# Side-chain swaps in an antibody Fv against a DUF2845 protein

The target is a DUF2845 domain-containing protein from Comamonadaceae.

Target sequence: MKEASAQGLGCGGLLVGAGDSRASLVMKCGQPFATDTVCIRVPRVVWTVPMHPREAPRQIVTEQCEYVDEWTYHRGPGNFMSVVRLQNGAVSQIRDGARVP

Starting Fv, numbered sequentially along each chain: VH: EVQLQQSGAELVRPGALVKLSCKASGFTLTDYFMHWVKQRPEQGLEWIGWILPKYDLIIYDPRFRGKASITADTSSNTAYLQLSSLTSEDAAVYYCATNKLSSSSIMSYWGQGTTLTVSA VL: DIQMTQSPSSLFASLGGKVTITCKASQDIDYHLAWFQHKPGKGPRLLIHYAAYLAPGIPSRFSGSGSGRDYSFSISNLEPEDIATYYCLQFRIPGTFGGGTKLEIK

Folding the sequences together gives this model.
Amino acid sequence: MKEASAQGLGCGGLLVGAGDSRASLVMKCGQPFATDTVCIRVPRVVWTVPMHPREAPRQIVTEQCEYVDEWTYHRGPGNFMSVVRLQNGAVSQIRDGARVP
Amino acid sequence: EVQLQQSGAELVRPGALVKLSCKASGFTLTDYFMHWVKQRPEQGLEWIGWILPKYDLIIYDPRFRGKASITADTSSNTAYLQLSSLTSEDAAVYYCATNKLSSSSIMSYWGQGTTLTVSA
Amino acid sequence: DIQMTQSPSSLFASLGGKVTITCKASQDIDYHLAWFQHKPGKGPRLLIHYAAYLAPGIPSRFSGSGSGRDYSFSISNLEPEDIATYYCLQFRIPGTFGGGTKLEIK
């Protein structure tokens, strides 16, 4: 998450970054060029139920699939596309996508 | 095949309210932008706004805030444009137009237009 | 608010010729520009999206280019069915049509 914390999407002097809502993204930057739904593997902590009274619960870390949207914005020929990840209706990350030839 | 069928011509009085419809067929409106566009001969085309039903997002041109209300009913696959406090300046042809959220295009499909006449 | 200045407002051209129409935005629109053809009695028709991408079913004699604030649209090998009014649209935030260009062919 913080690895791309400085990266935003500039749209006519307006900046979109992590924490912006989906509505804010659309109001600032318009419709996306493309969309996709992707699986993000997130850790989940589960506690065991002991079989014996003297056993303590144990912490088990599993991975679960969280489905999130990625909205790709076209930046023009010769530029990288901007891929905006939306989690829980808000921007969580912006990264470079493919370069437009 | 993707089609947009708009409601028939309307003749209304000044100060009244009208609700125009745009029924989609060949696709489910949920994942589509639905745009409304006003056309007067000397003014050309004016974008009113769009709705994206999947996320209940609606955007208006500032000139149409308070005049226009855009809604959609995904169960009937129909979008609506409501115009209030009608004046002669609202007399125009109104188009709906749509494009898929996941597509790179914009306003790929258009309705046939609805003529609105405002007369005393 | 993004204003669009479309030039010229009208054109006369010969069959088989070429015309160029321009649109200038009041601010950078990041390639978010489309071109439409509009004929009386019909809804508009998308020709070009994202400045240079040809819409499905549109002949390659239609083309678009540009970046930033300055965009151009051209029709080559003009045919009689090209008589129409042409509009640009910026669709970055919110949508704004240009004033239109009426094309007449002699």

All structures and binding effects here are computed, not measured.

## Heavy Asn99 to Asp, heavy Leu101 to Pro

In CDR-H3, Asn99 hydrogen-bonds to target Gln31, and Leu101 rests against target Pro32, Thr35 and Trp71. The mutant's predicted grip loosens sharply relative to the parent, the best design so far, which is replaced only when a mutant beats it. No reliable pose emerges; the added charge or proline's rigid backbone may upset the loop.

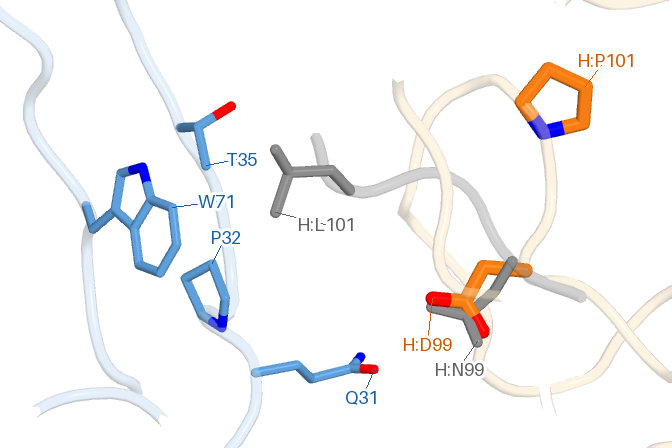
Heavy Asn99 to Asp and Leu101 to Pro on the parent's pose, near target Gln31 and Trp71, with old side chains gray, new ones orange and target residues blue. Throughout, dashed lines are the polar contacts of just the one model drawn; only those that persist from model to model count as bonds in the text.

## Heavy Tyr55 to Trp, heavy Ile106 to Gln

Tyr55 in CDR-H2 lies against target Arg22 and Trp71 and hydrogen-bonds to target Asp69; Ile106 grazes target Gln31. Versus the parent, this mutant is predicted to be much the weaker binder. Gln106 bonds to Gln31, but Trp55 loses the Asp69 bond. Heavy Leu101 and Ser105 also lose contacts, suggesting a displaced CDR-H3.

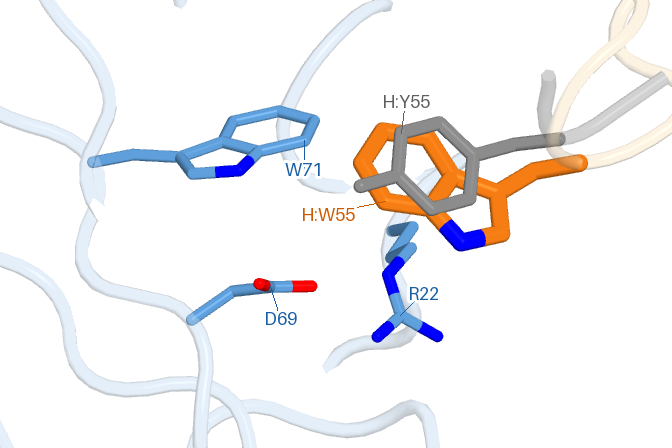
Heavy Tyr55 to Trp beside target Arg22, Asp69 and Trp71.

## Heavy Tyr55 to Phe, heavy Leu101 to Pro

Both original residues touch target Trp71. With these swaps in place, modelled binding is weaker than the parent's. Phe55 keeps its packing but lacks the hydroxyl for target Asp69, and Pro101 makes no lasting contact. CDR-H3 loses bonds to target Gln31 and Phe33, and gains elsewhere apparently cannot compensate.

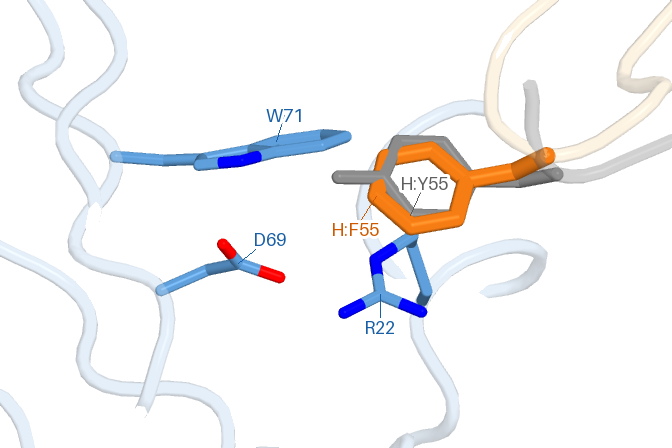
Heavy Tyr55 to Phe beside target Arg22, Asp69 and Trp71.

## Heavy Ser102 to Gln, heavy Ser104 to Thr

In CDR-H3, Ser102 skims the target strand from Phe33 to Thr35, while Ser104 meets that Phe33 through packing and a backbone hydrogen bond. The mutant is expected to bind far less tightly than the parent. Its pose is uncertain; larger side chains may crowd the strand.

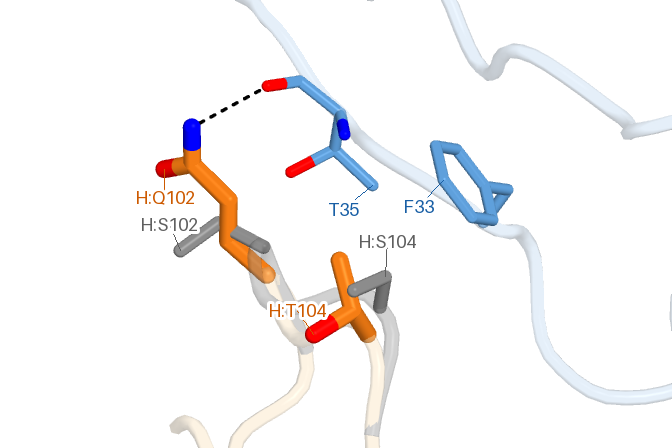
Heavy Ser102 to Gln and Ser104 to Thr near target Phe33 and Thr35.

## Heavy Ser103 to Gly, light Ile93 to Leu

Ser103 brushes target residues Gln31 through Phe33, and Ile93 in CDR-L3 leans on target helix residues Met27 and Lys28. So edited, the antibody is predicted to bind much less strongly. Leu93 hardly reaches the helix, and backbone bonds to target Phe33 and Gly30 disappear. Glycine's flexibility or leucine's different branching could be responsible.

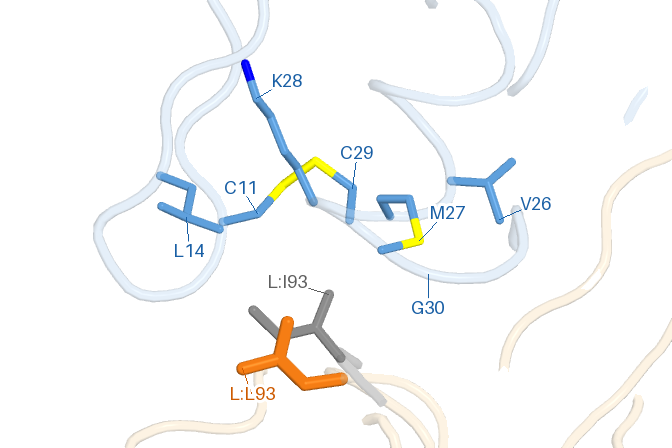
Light Ile93 to Leu near target Met27 and Lys28.

## Heavy Phe33 to Tyr, heavy Leu52 to Ile

Heavy Phe33 in CDR-H1 contacts target Gln31; Leu52 has no consistent target partner. Predicted binding comes out looser than the parent's. Tyr33 still meets Gln31 and heavy Tyr55 gains a bond to target Arg22, but heavy Leu101 loses its packing, the likely cost.

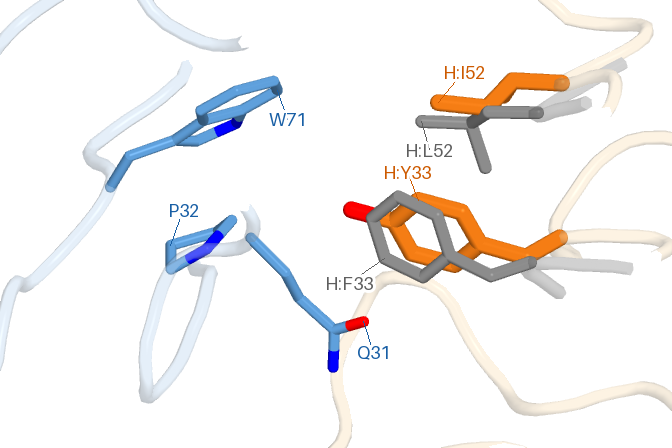
Heavy Phe33 to Tyr and Leu52 to Ile near target Gln31, Pro32 and Trp71.

## Heavy Tyr55 to Asp, heavy Asn99 to Asp

Tyr55 and Asn99 hydrogen-bond to target Asp69 and Gln31, respectively. The mutant's computed grip loosens greatly. Asp99 keeps its bond, while Asp55 and heavy Lys54 form salt bridges with target Arg22 and Asp69. Yet heavy positions 55 and 101 both let go of target Trp71, suggesting that charge pairs cannot replace this packing.

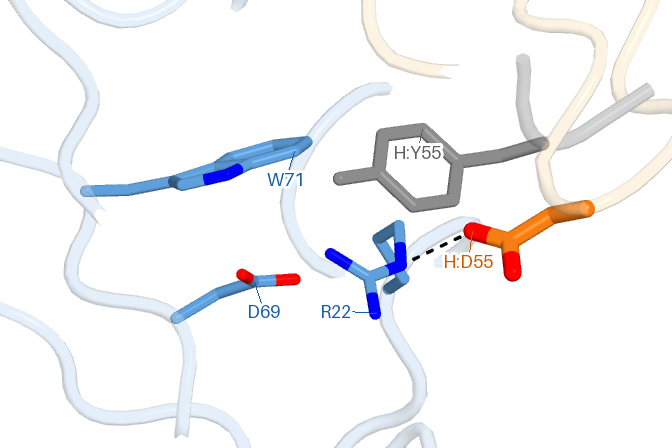
Heavy Tyr55 to Asp beside target Arg22, Asp69 and Trp71.

## Light Asp30 to Glu, light Arg92 to Gly

Asp30 in CDR-L1 makes only glancing contacts around target Gly12, whereas Arg92 in CDR-L3 bonds to the target backbone at Cys11 and Gly30. Against the parent, this mutant is modelled as a far weaker binder. It has no dependable pose; glycine probably removes an anchor and slackens the loop.

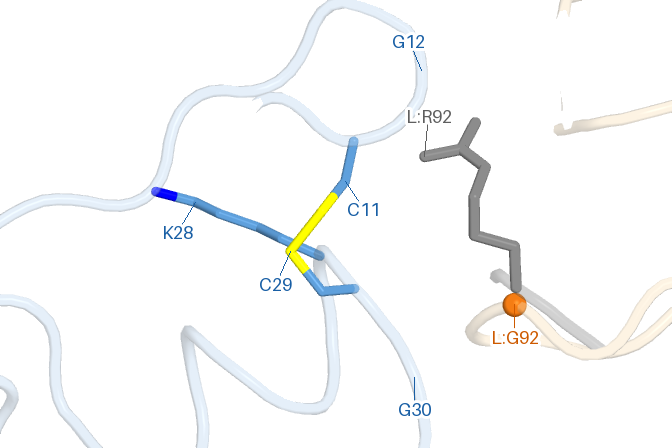
Light Arg92 to Gly on the parent's pose, near target Cys11 and Gly30.

## Light Tyr50 to Leu, light Tyr53 to Phe

Both CDR-L2 tyrosines press against target Phe33 and His74, and Tyr53 hydrogen-bonds to that histidine. With both swaps, predicted binding is much weaker than the parent's. The pose is unresolved, though losing the Tyr53 hydroxyl is a plausible cause.

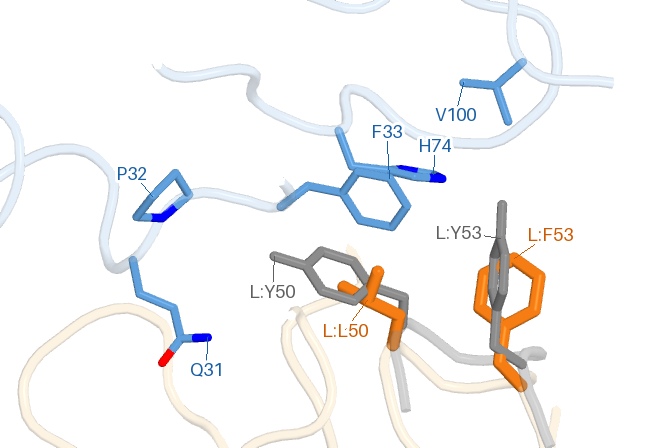
Light Tyr50 to Leu and Tyr53 to Phe near target Phe33 and His74.

## Light Phe91 to Tyr, light Pro94 to Leu

In CDR-L3, Phe91 sits against target Gln31, while Pro94 makes no stable target contact. The mutant is expected to bind much less tightly. No clear pose is found; the proline may be needed to shape the loop.

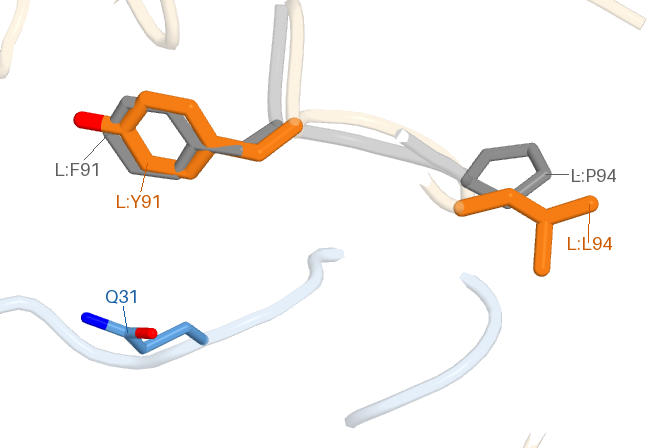
Light Phe91 to Tyr and Pro94 to Leu near target Gln31.

## Heavy Tyr55 to Arg, heavy Ile106 to Leu

Tyr55 spans target Arg22, Asp69 and Trp71, and Ile106 just reaches target Gln31. Given these swaps, the antibody is predicted to bind far less strongly. Without a trustworthy pose, repulsion between Arg55 and target Arg22 is only a guess.

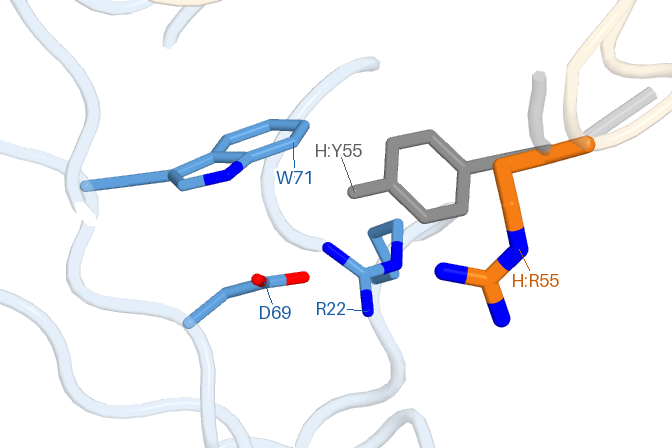
Heavy Tyr55 to Arg on the parent's pose, beside target Arg22, Asp69 and Trp71.

## Heavy Tyr55 to Met, light Ile93 to Val

Tyr55 bonds to target Asp69, and Ile93 contacts target Met27 and Lys28. The computed result is a far looser binder. Met55 retains the packing against target Arg22 and Trp71 but not the bond, and Val93 holds only Met27. Either loss could contribute.

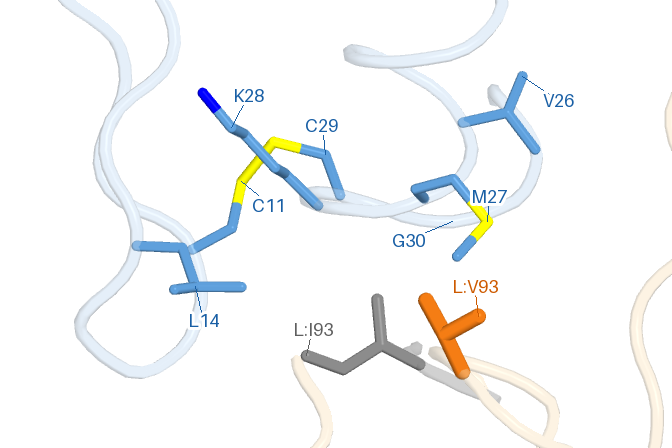
Light Ile93 to Val near target Met27 and Lys28.

## Heavy Ser104 to Gly, light Tyr50 to Trp

Ser104 pairs with the backbone of target Phe33, and Tyr50 touches target Phe33 and His74. The mutant's predicted grip tightens, and it becomes the parent. Light Trp50 additionally reaches target Pro32, and light Asp30 bonds to the backbone of target Gly12. These gains may outweigh Gly104's fainter contact and light Ile93's release of target Lys28, though neither swap can be credited alone.

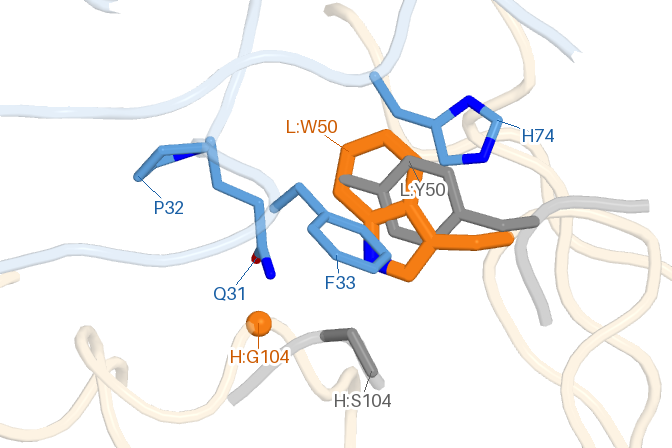
Light Tyr50 to Trp and heavy Ser104 to Gly near target Pro32, Phe33 and His74.

## Heavy Tyr55 to Glu, heavy Asn99 to His

Tyr55 still engages target Arg22, Asp69 and Trp71, and Asn99 bonds to target Gln31. Versus the new parent, this mutant is predicted to be far weaker. His99 preserves its bond. Glu55 forms a salt bridge with Arg22 but, like aspartate, gives up Trp71 and Asp69, probably a poor trade. Light Asp30 also loses its new bond.

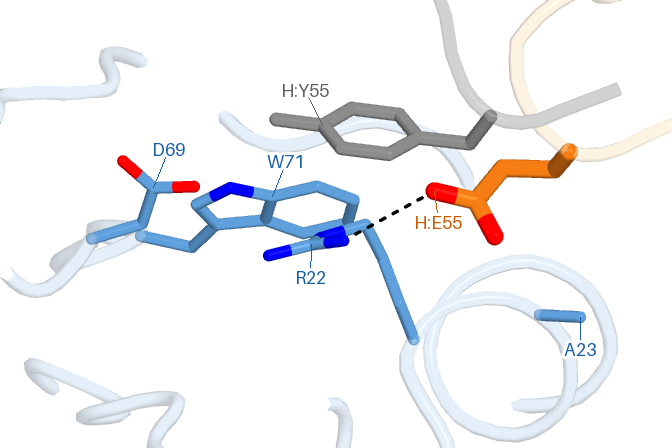
Heavy Tyr55 to Glu beside target Arg22, Asp69 and Trp71.

## Light Trp50 to Thr, light Ile93 to Thr

Light Trp50 covers target Pro32, Phe33 and His74, and Ile93 touches target Met27. With both threonines in place, modelled binding is stronger, and this mutant becomes the parent. Thr50 retains Phe33 and His74, so a ring seems dispensable there. Thr93 hydrogen-bonds to the Met27 backbone, which an isoleucine side chain cannot do. That may explain the gain, but the swaps are not tested separately.

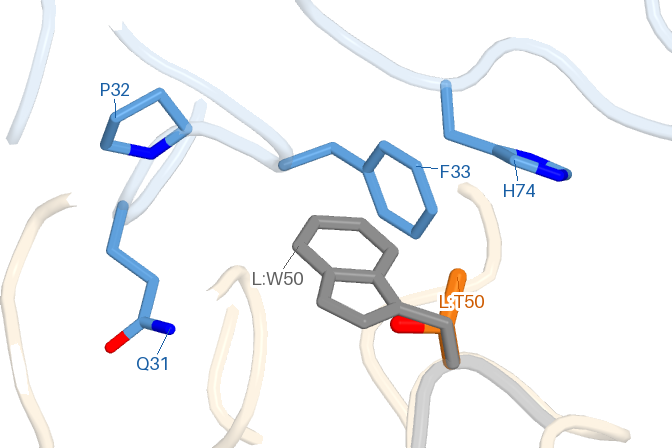
Light Trp50 to Thr near target Pro32, Phe33 and His74.

## Light His32 to Phe, light Phe91 to Tyr

His32 in CDR-L1 bonds to the target backbone at Cys29 and Gln31, and Phe91 lies against that glutamine. The mutant is expected to bind about as well as the parent, which stays. Tyr91 keeps its contact, and Phe32 nestles against target Cys29, Gly30, Gln31 and Tyr73. Added packing seems to offset the hydrogen bonds lost here and at light Thr93.

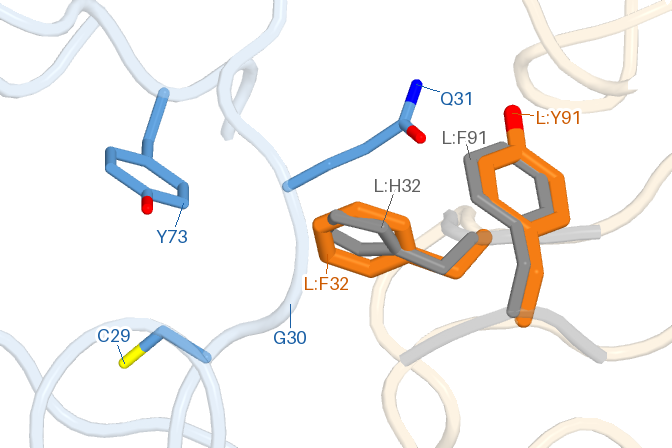
Light His32 to Phe and Phe91 to Tyr near target Cys29, Gln31 and Tyr73.

## Heavy Asn99 to Leu, heavy Leu101 to Pro

Asn99 bonds to target Gln31, and Leu101 covers target Pro32, Thr35 and Trp71. With these changes, the antibody is predicted to bind much less strongly. Leu99 cannot make the bond, and Pro101 meets target Ala34 instead. Heavy Ser105 loses its Gln31 bond and CDR-L2 leaves target Phe33, suggesting a wider shift that new contacts elsewhere fail to repay.

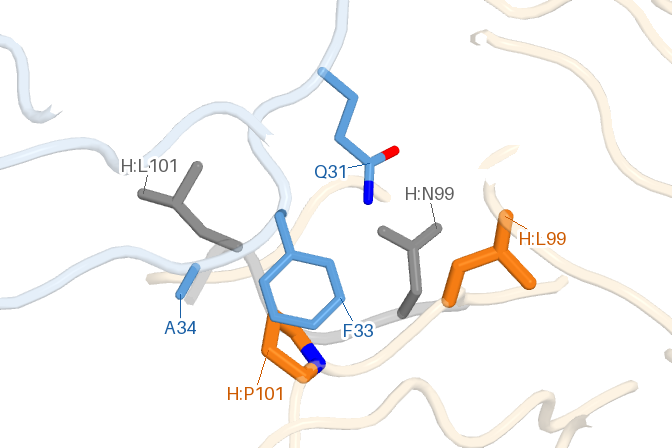
Heavy Asn99 to Leu and Leu101 to Pro near target Gln31, Phe33 and Ala34, with the parent laid onto the mutant's pose.

## The best design and what the predictions favor

The best design carries heavy Ser104 to Gly, light Tyr50 to Thr and light Ile93 to Thr, and is predicted to bind far better than the starting Fv.

Final sequence: VH: EVQLQQSGAELVRPGALVKLSCKASGFTLTDYFMHWVKQRPEQGLEWIGWILPKYDLIIYDPRFRGKASITADTSSNTAYLQLSSLTSEDAAVYYCATNKLSSGSIMSYWGQGTTLTVSA VL: DIQMTQSPSSLFASLGGKVTITCKASQDIDYHLAWFQHKPGKGPRLLIHTAAYLAPGIPSRFSGSGSGRDYSFSISNLEPEDIATYYCLQFRTPGTFGGGTKLEIK

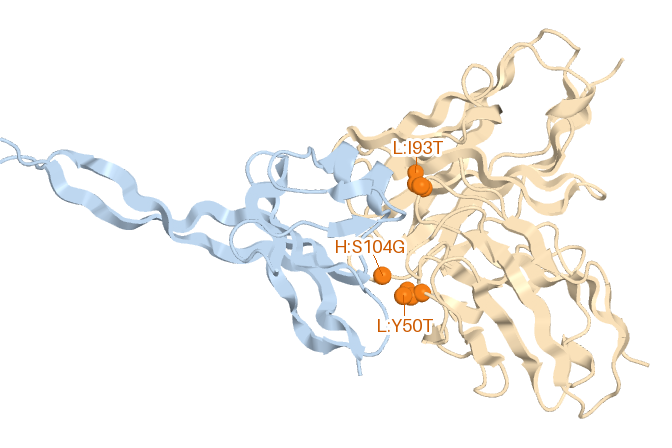
The final complex, with the target pale blue, the antibody pale orange and side chains that differ from the start as orange spheres.

On the heavy chain, the predictions favor Tyr55, whose ring meets target Arg22 and Trp71 while its hydroxyl reaches Asp69. Every replacement fares worse, though always alongside another swap. They also favor hydrophobic Leu101 against target Pro32, Thr35 and Trp71, polar Asn99 for target Gln31, and a small residue at 104, where the final glycine makes the backbone bond to target Phe33.

On the light chain, they favor side chains that hydrogen-bond to the target backbone: Asp30, Arg92 and Thr93. Tyr53 offers target His74 both a ring and a hydroxyl, while position 50 can be as small as threonine. Phe32 and Tyr91 are tolerated together.

The predictions argue against charge at heavy 55, proline at heavy 101, added bulk at heavy 102 and 104, and removing light Arg92 or Pro94, although each warning rests on paired swaps.